# Fitting a minibinder to a DUF2017 family protein

How can a small protein cover a surface where oily side chains lie among charged ones? Burying hydrocarbon is generally favorable, but taking water away from a charge is costly unless a partner replaces it. This is the problem posed by a largely helical site on a DUF2017 family protein from Amnibacterium.

Target sequence, possibly one domain of the protein: MRILGEFHWKGGAIERRFTGAERKMIGNLATGLAETMATAEDPEAAEDAVLLRLLPVAVPEDPEASAEFADATRERLAAAKTEGANRVVADLEAAPGGVVRLDEEAAVVWVKALGDLRIALATRVGIENVQKASSPQGLVYAWLTWLQGSLVDALDAA

Starting binder, 81 residues: MKEFIFTEEEIKKYGNLDEYLEKALEVLREDPGNIEALDFILDLVDAKPEFKDKVEEFLEKNKDKAEEEMFKILRYFLRRI

Predicted structure:
């Protein structure tokens, strides 16, 4: 059964109305992710759990090649994850009446960004806490998961 | 969500990114809801687009899982690049 508030096709694009509260919640999460990504090259942030999970581990068997690849990849991925988060915020800010419209390319960007937000949230609050659907953090995580799945289902229907 | 982390022994054992990719794909096949494994795969393909063919082969070999959400995400991401 489809419920109200899912992403859906309308006139050649995927649409969903977002409330001010939903926009604020995603905006806060996206801002936090972007702030974390900005520390990707900071040696003092090397042990940040979100950075460790969202940016790939270096390959040590070829240390010179591994270190250079890991550094170039981390900068590129941190920038890409920041761009994805900022794209979500920009789409929400630009949405007339809170209605976000996404073409297929934008929808893929959103899917990846929502995944990044889910990983960051689970990392900050603990996996066991987000898996308990009764906790406040578990409800936010479940909502992000549902929202992402709704968007994937819309892509699949295209 | 289960944690997806390469162990120190795996890091010592693996000689290139192909082996890391193969491990991540195996994790995703066994745990289709593992968003961390998915994120790592997407990151590797974004960093090294030549991995696209290997991920497409994985999707073909696992068509029974084509309706799993993470597998759909892989498919749509690959079409974009």
């Amino acid at each position: 059964m489809r419920i109200l508030g899912e992403f859906h096709w309308k006139g050649g694009a995927i649409e969903r109305r977002f409330t001010g509260a939903e926009r604020k919640m995603i905006g806060n999460l996206a801002t936090g992710l972007a702030e974390t990504m900005a520390t990707a090259e900071d040696p003092e942030a090397a042990e940040d759990a979100v950075l460790l999970r969202l940016l790939p581990v270096a390959v040590p068997e070829d240390p010179e090649a591994s270190a250079e690849f890991a550094d170039a990849t981390r900068e590129r991925l941190a920038a890409a994850k920041t761009e994805g988060a900022n794209r979500v915020v920009a789409d929400l800010e630009a949405a007339p009446g809170g209605v976000v419209r996404l073409d297929e390319e934008a929808a893929v960007v959103w899917v990846k960004a929502l995944g990044d937000l889910r990983i960051a949230l689970a990392t900050r609050v603990g996996i066991e806490n987000v898996q308990k659907a009764s906790s406040p953090q578990g409800l936010v995580y479940a909502w992000l998961t549902w929202l992402q799945g709704s968007l994937v289902d819309a892509l699949d229907a295209a | 969500m289960k944690e997806f982390i390469f162990t120190e022994e795996e890091i010592k054992k693996y000689g290139n990114l192909d082996e890391y990719l193969e491990k991540a794909l195996e994790v995703l096949r066994e745990d289709p809801g593992n968003i961390e494994a998915l994120d790592f795969i997407l990151d590797l393909v974004d960093a090294k687009p030549e991995f696209k063919d290997k991920v497409e082969e994985f999707l073909e070999k696992n068509k029974d899982k084509a309706e799993e959400e993470m597998f759909k995400i892989l498919r749509y991401f690959l079409r974009r690049i």

Every structure and outcome here is computed, and none comes from a measurement. Each round mutates the current lead, initially the starting binder, and is compared with it. Mutated residues always belong to the binder, and the partners they contact belong to the target.

## Round 1

Problem: Tyr20 in helix 2 grazes target Ala58 and Val59, while Phe40 in helix 3 rests on Pro56. What follows from Tyr20 to Gln and Phe40 to Gln?

Solution: Predicted binding is weaker, and no reliable pose emerges. Trading rings for polar amides probably removes nonpolar cover from this target loop, though either mutation could be responsible.

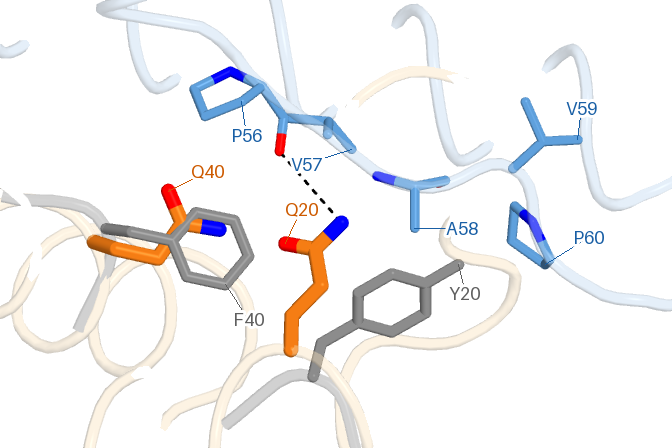
Tyr20 to Gln and Phe40 to Gln near target Pro56 through Pro60, with old side chains gray, new ones orange and target residues blue. Throughout, dashed lines are the polar contacts of just the one model drawn; the description keeps to bonds found in a majority of the models.

## Round 2

Problem: Ile35 in helix 3 lies against target Gly115, Arg118 and Ile119, and Ile73 in helix 5 meets Val111 and Val152. How do Ile35 to Gln and Ile73 to Gly fare?

Solution: The variant is predicted to bind worse and cannot be placed with confidence. Glutamine is polar and glycine has no side chain, so both hydrophobic patches may suffer.

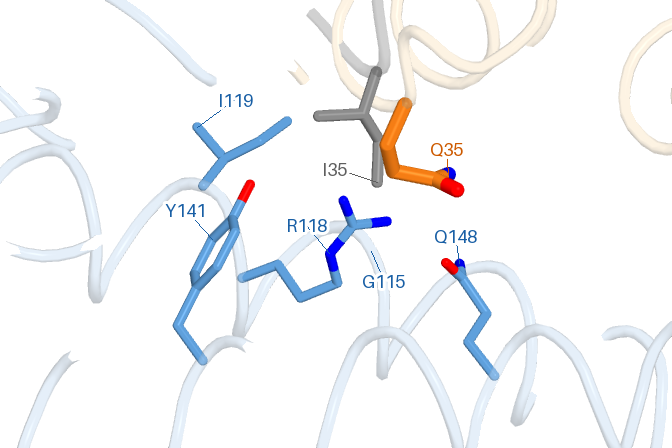
Ile35 to Gln beside target Gly115, Arg118 and Ile119.

## Round 3

Problem: Leu17 in helix 2 touches target Phe69. Lys72 in helix 5 lies along Val152 and forms a salt bridge with Asp156. What do Leu17 to Val and Lys72 to His do?

Solution: Predicted affinity falls, and the pose is uncertain. Valine has less reach, and mostly neutral histidine is probably a poor substitute in a salt bridge.

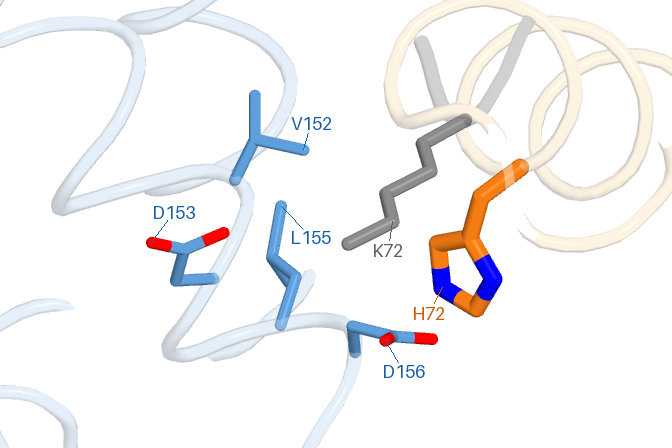
Lys72 to His near target Val152 and Asp156.

## Round 4

Problem: Loop residue Glu3 pairs with target Arg53 and touches Ile127, while Leu42 in helix 3 contacts Lys112. What is the effect of Glu3 to Ala with Leu42 to Val?

Solution: This pair comes out behind in the prediction. There is no dependable pose to inspect, but lost charge pairing and shorter reach are plausible causes.

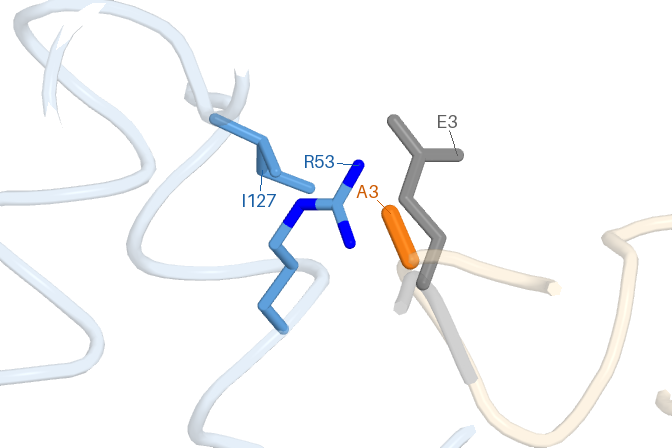
Glu3 to Ala near target Arg53 and Ile127, overlaid on the earlier pose.

## Round 5

Problem: Loop residue Phe4 brushes target Arg53. Tyr76 in helix 5 touches Leu155 and hydrogen-bonds to Asp156. Do Phe4 to Thr and Tyr76 to His matter?

Solution: Predicted binding is about the same, and neither mutation is kept. Thr4 has no lasting contact, but His76 retains both partners in a shifted pose, suggesting that another polar ring can serve here.

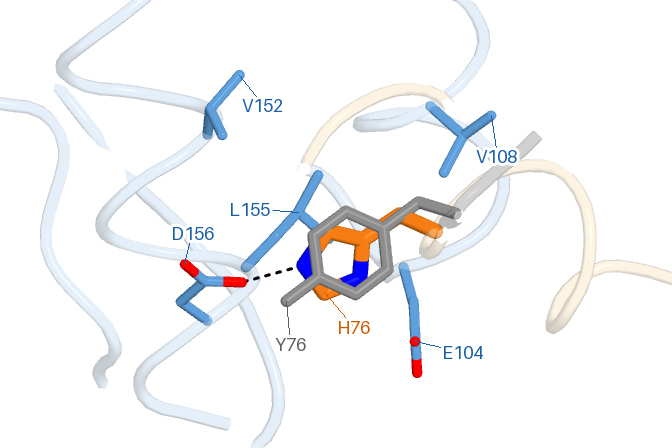
Tyr76 to His beside target Leu155 and Asp156.

## Round 6

Problem: Leu17 leans on target Phe69, while loop residue Gly33 has no regular partner. What comes of Leu17 to Glu and Gly33 to Asp?

Solution: Predicted affinity rises, making this the current lead. Glu17 still touches Phe69 and adds a hydrogen bond to target Thr73 and a salt bridge with Arg76. These may explain the gain, since Asp33 has no consistent contact here, but neither mutation is tested alone.

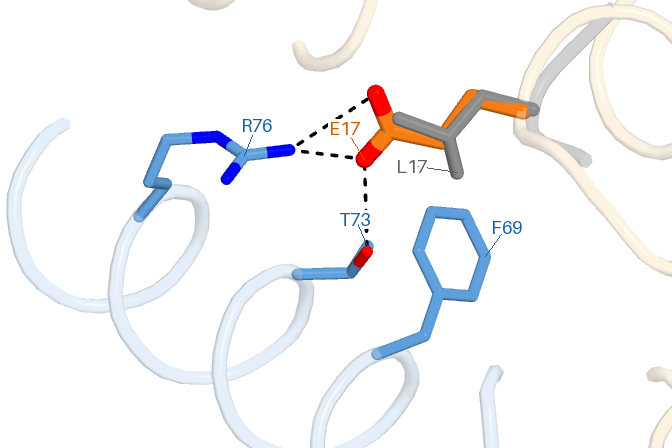
Leu17 to Glu near target Phe69, Thr73 and Arg76, with the old binder overlaid on the new pose.

## Round 7

Problem: Glu3 and Lys72 form salt bridges with target Arg53 and Asp156, respectively. What happens with Glu3 to Leu and Lys72 to Leu?

Solution: Predicted affinity is lower. Leu3 reaches target Ile127, while Leu72 only skims Val152 and Asp156. This modest nonpolar contact apparently cannot replace the charge pairs.

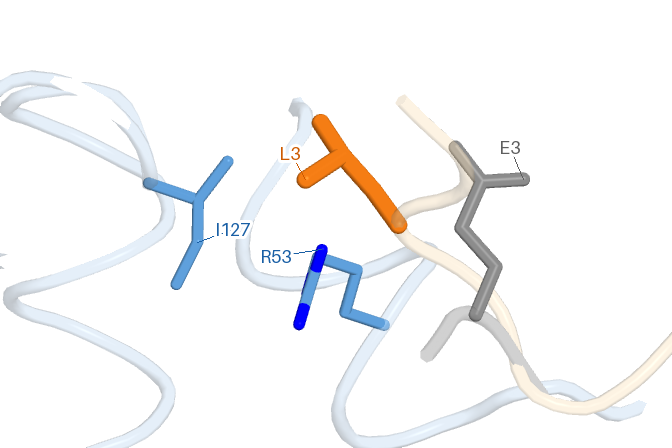
Glu3 to Leu beside target Arg53 and Ile127.

## Round 8

Problem: Tyr20 now contacts target Val57 and Phe69, and Ile73 meets Val111 and Val152. How does the design respond to Tyr20 to Leu and Ile73 to Phe?

Solution: It is predicted to bind far better and becomes the current lead. Phe73 nestles among target Val108, Val111, Lys112, Val152 and Leu155, while Leu20 touches Ala58. The broad ring probably fills this largely nonpolar patch more completely. However, the pose also shifts, letting the backbone of binder Met1 and Lys2 hydrogen-bond to target Gln131, so the gain may have several sources.

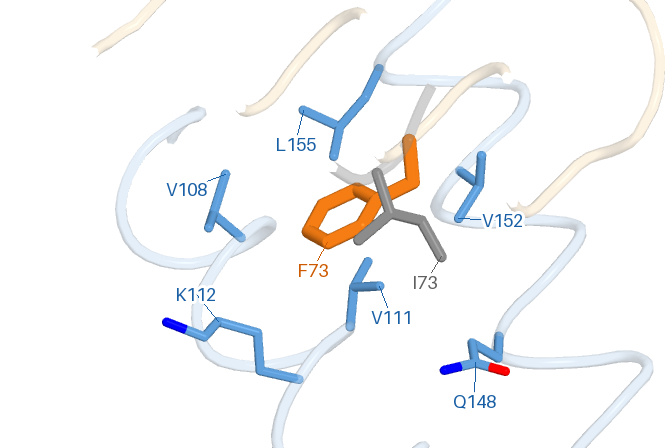
Ile73 to Phe among target Val108, Val111, Lys112, Val152 and Leu155.

## Round 9

Problem: Lys12 in helix 1 pairs with target Glu47, and Phe73 occupies the valine-rich patch. What results from Lys12 to Arg and Phe73 to Arg?

Solution: Predicted binding is far weaker, and the pose moves. Arg12 preserves its salt bridge. Arg73 pairs with target Asp153 but retains only Val152 from the patch, suggesting that a new charge pair cannot repay the lost packing.

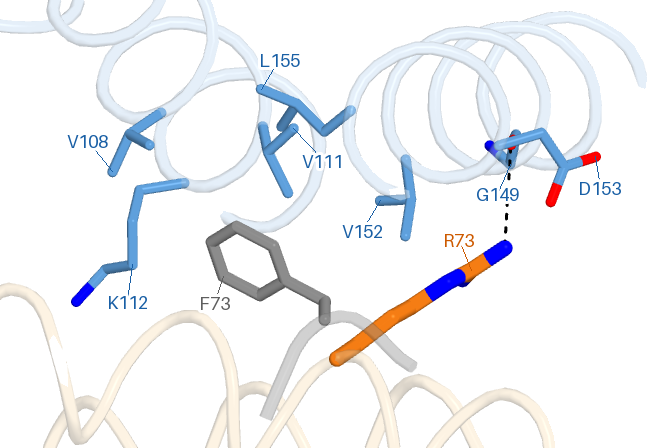
Phe73 to Arg near target Val111, Val152 and Asp153.

## Round 10

Problem: Glu69 in helix 5 touches target Gly149 and the similarly charged Asp153. Lys72 now pairs with Asp153 and contacts Asp156. What do Glu69 to Ile and Lys72 to Asn bring?

Solution: Predicted affinity falls sharply, with no trustworthy pose. Losing lysine's positive charge beside these aspartates may outweigh any relief from repulsion, though Ile69 could also contribute.

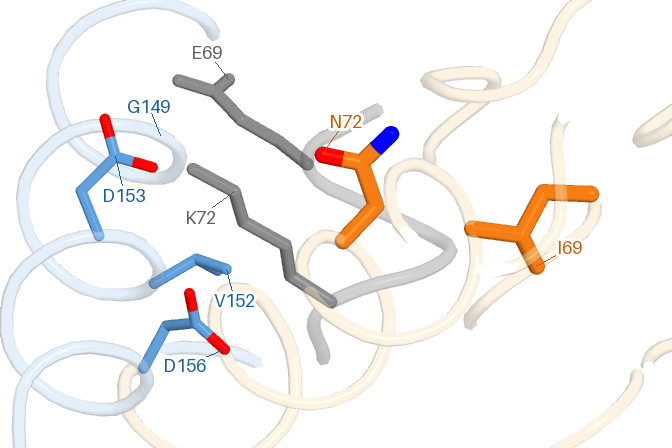
Glu69 to Ile and Lys72 to Asn near target Asp153 and Asp156, overlaid on the earlier pose.

## Round 11

Problem: Ile11 in helix 1 contacts target Leu52 and Arg53. Asp43 in helix 3 touches Leu77 and pairs with Lys81. How do Ile11 to Leu and Asp43 to Asn compare?

Solution: The variant comes out ahead in the prediction and becomes the current lead. Leu11 keeps the same neighbors, and Asn43 stays on Leu77 without the salt bridge. The contacts do not readily explain the gain, although a neutral amide may be cheaper to bury.

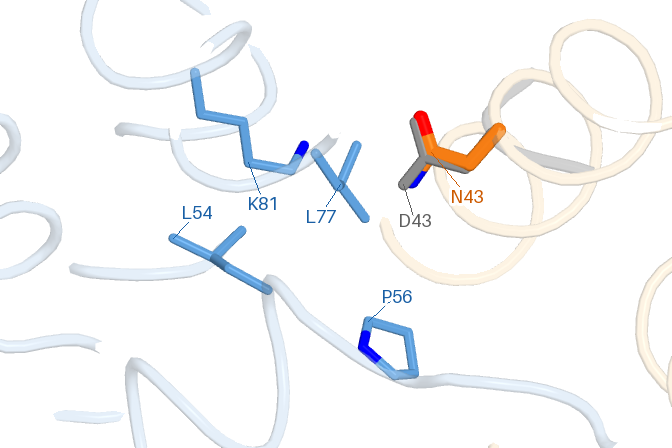
Asp43 to Asn beside target Leu77 and Lys81.

## Round 12

Problem: Loop residue Lys2 hydrogen-bonds through its backbone to target Gln131, and Arg80 in helix 5 just reaches Glu104. What about Lys2 to His and Arg80 to Lys?

Solution: The design is predicted to bind worse. Lys80 gains a salt bridge with Glu104, but His2 makes only glancing contact with Ile127 and Gln131. The missing backbone bond may be the greater influence.

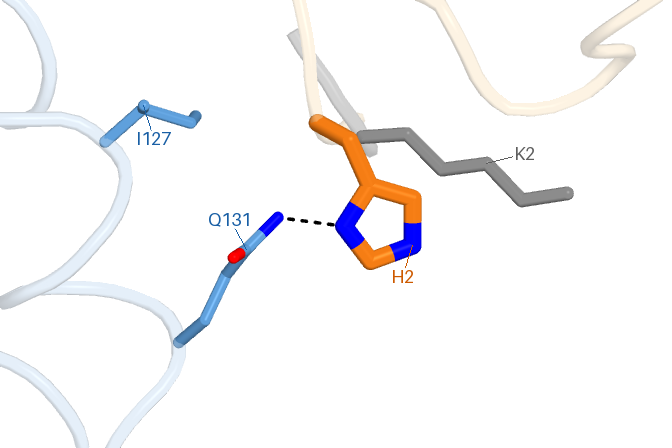
Lys2 to His near target Ile127 and Gln131.

## Round 13

Problem: In a binder loop, Tyr14 touches target Val59 and Ala70, and Gly15 shares a backbone hydrogen bond with Val59. What changes with Tyr14 to Leu and Gly15 to Ile?

Solution: Predicted affinity is essentially unchanged, so the current lead stays. Leu14 still touches Val59 and Ile15 keeps the backbone bond, which may be what counts in this loop.

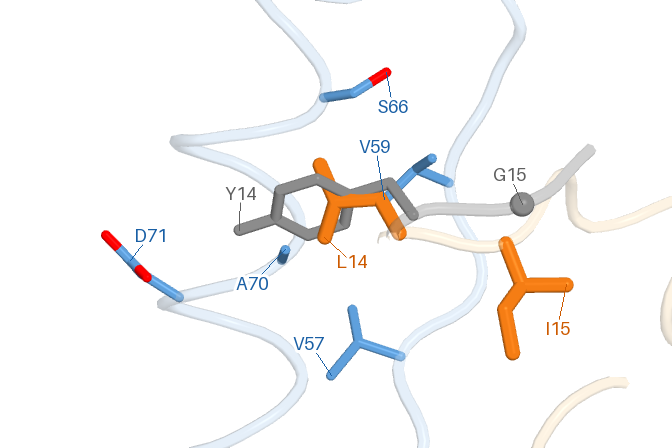
Tyr14 to Leu and Gly15 to Ile near target Val59 and Ala70.

## Round 14

Problem: Glu36 in helix 3 forms a salt bridge with target Arg53, while Glu69 sits by Gly149 and Asp153. Where do Glu36 to Ser and Glu69 to Arg leave the design?

Solution: It comes out behind in the prediction. Arg69 pairs with Asp153, but Ser36 gives up Arg53 and scarcely reaches Ile119. Binder Lys2 and Phe6 also lose backbone bonds to the target, so the region around Arg53 may have loosened.

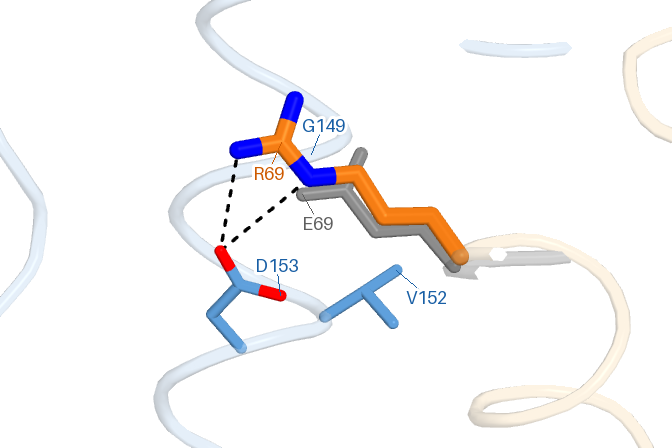
Glu69 to Arg beside target Gly149, Val152 and Asp153.

## Round 15

Problem: Ile35 covers target Gly115, Arg118 and Ile119, and loop residue Lys48 touches Phe69. What is the result of Ile35 to Val and Lys48 to Trp?

Solution: Predicted binding holds about level, and neither mutation is carried forward. Val35 keeps the same partners, while Trp48 meets target Pro60 instead. A smaller branched hydrocarbon seems sufficient at position 35.

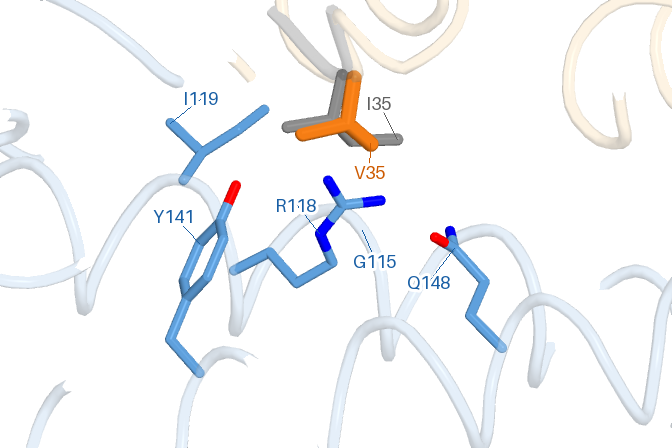
Ile35 to Val near target Gly115, Arg118 and Ile119.

## Round 16

Problem: Asp39 in helix 3 pairs with target Lys81, touches Ile119 and lies near Asp116. Glu69 also neighbors an acid, Asp153. How do Asp39 to Tyr and Glu69 to Leu perform?

Solution: Predicted affinity is lower. In a shifted pose, Tyr39 hydrogen-bonds to Asp116, and Leu69 contacts Val152, Asp153 and Asp156. The cost may lie in losing the Lys81 pairing and binder Asp33's bonds to target Arg118, both present in the current lead.

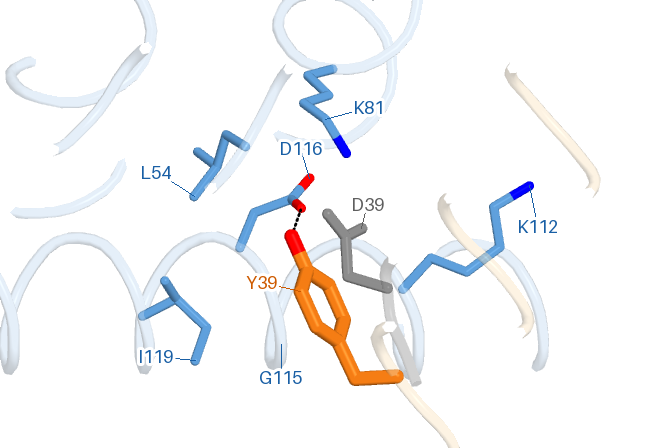
Asp39 to Tyr among target Lys81, Asp116 and Ile119.

## Round 17

Problem: Lys12 pairs with target Glu47 and touches Leu52, while Phe73 spans the valine-rich patch. What follows from Lys12 to Met and Phe73 to Met?

Solution: Predicted binding is much weaker. Met12 keeps its neighbors without the salt bridge, and Met73 reaches only target Val111 and Val152. A flexible chain probably covers the patch less well than a ring, though the lost charge may also matter.

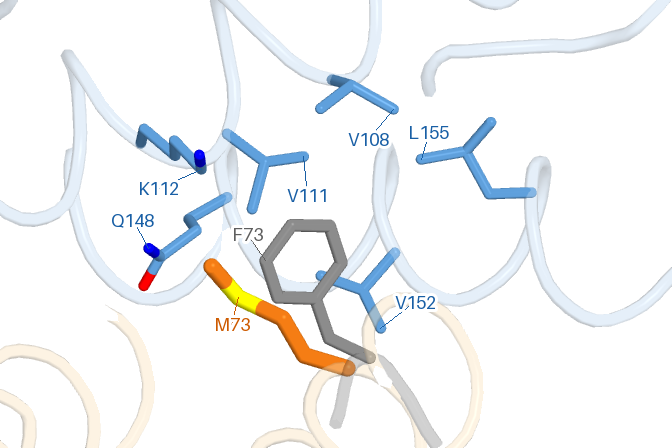
Phe73 to Met among target Val108, Val111, Val152 and Leu155.

## Round 18

Problem: Tyr14 rests against target Val59 and Ala70, and Glu36 pairs with Arg53. What do Tyr14 to Met and Glu36 to Phe do?

Solution: Predicted affinity falls. Met14 touches target Val59, Pro60 and Glu61, while Phe36 contacts Arg53, Ile119 and Ile127. As in round 14, the salt bridge disappears along with the backbone bonds from binder Lys2 and Phe6, which points tentatively to position 36.

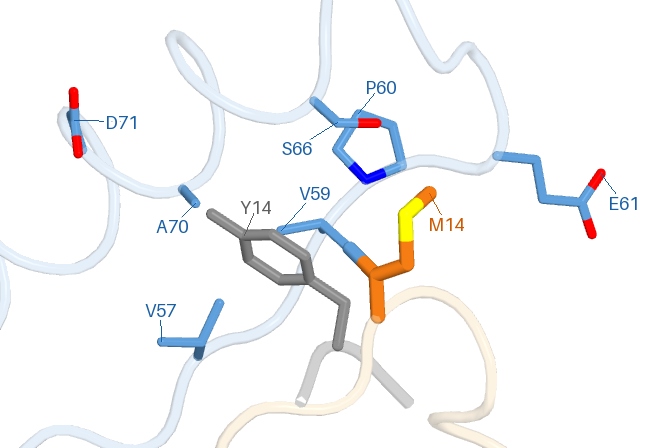
Tyr14 to Met near target Val59, Pro60, Glu61 and Ala70.

## What this target wants

The best design overall comes from round 11 and is predicted to bind far better than the start. It carries Ile11 to Leu, Leu17 to Glu, Tyr20 to Leu, Gly33 to Asp, Asp43 to Asn and Ile73 to Phe.

Final sequence: MKEFIFTEEELKKYGNEDELLEKALEVLREDPDNIEALDFILNLVDAKPEFKDKVEEFLEKNKDKAEEEMFKFLRYFLRRI

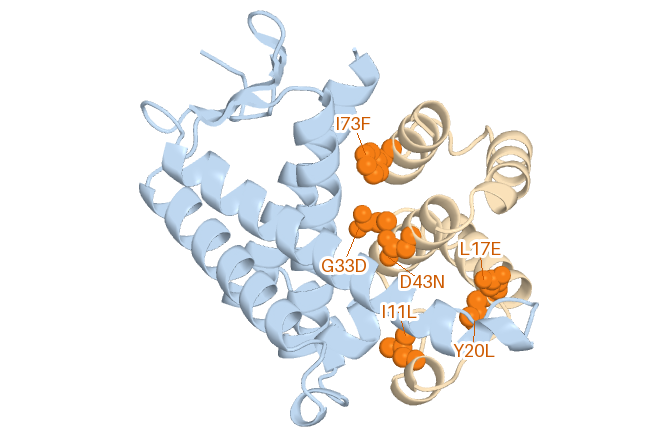
The whole final complex, with the target pale blue, the binder pale orange and side chains that differ from the start as orange spheres.

Because the mutations come in pairs, preferences at single positions are inferences. Most clearly, the predictions favor an aromatic ring at binder position 73, against target Val108, Val111, Val152 and Leu155. They also favor a branched hydrophobic residue at 35 and accept a polar ring at 76. The best design has leucines at 11 and 20, a neutral amide at 43, and Phe40 over target Pro56.

Around this packing, the predictions favor complementary charges: binder Glu36 with target Arg53, Asp39 with Lys81, Asp33 with Arg118, Lys12 with Glu47, and Lys72 with Asp153. Backbone hydrogen bonds to target Gln131, Arg53 and Val59 also appear worth preserving. Partners can change with the pose, as binder Glu17 shows by ending up against target Ala58, Val59 and Pro60.

The predictions argue against glycine, arginine or methionine at binder position 73, and against removing the charge at 36 or 72. They also caution against judging a mutation by one contact, since every variant that removes the apparent repulsion at Glu69 comes out behind, while one that gives up the salt bridge at Asp43 comes out ahead.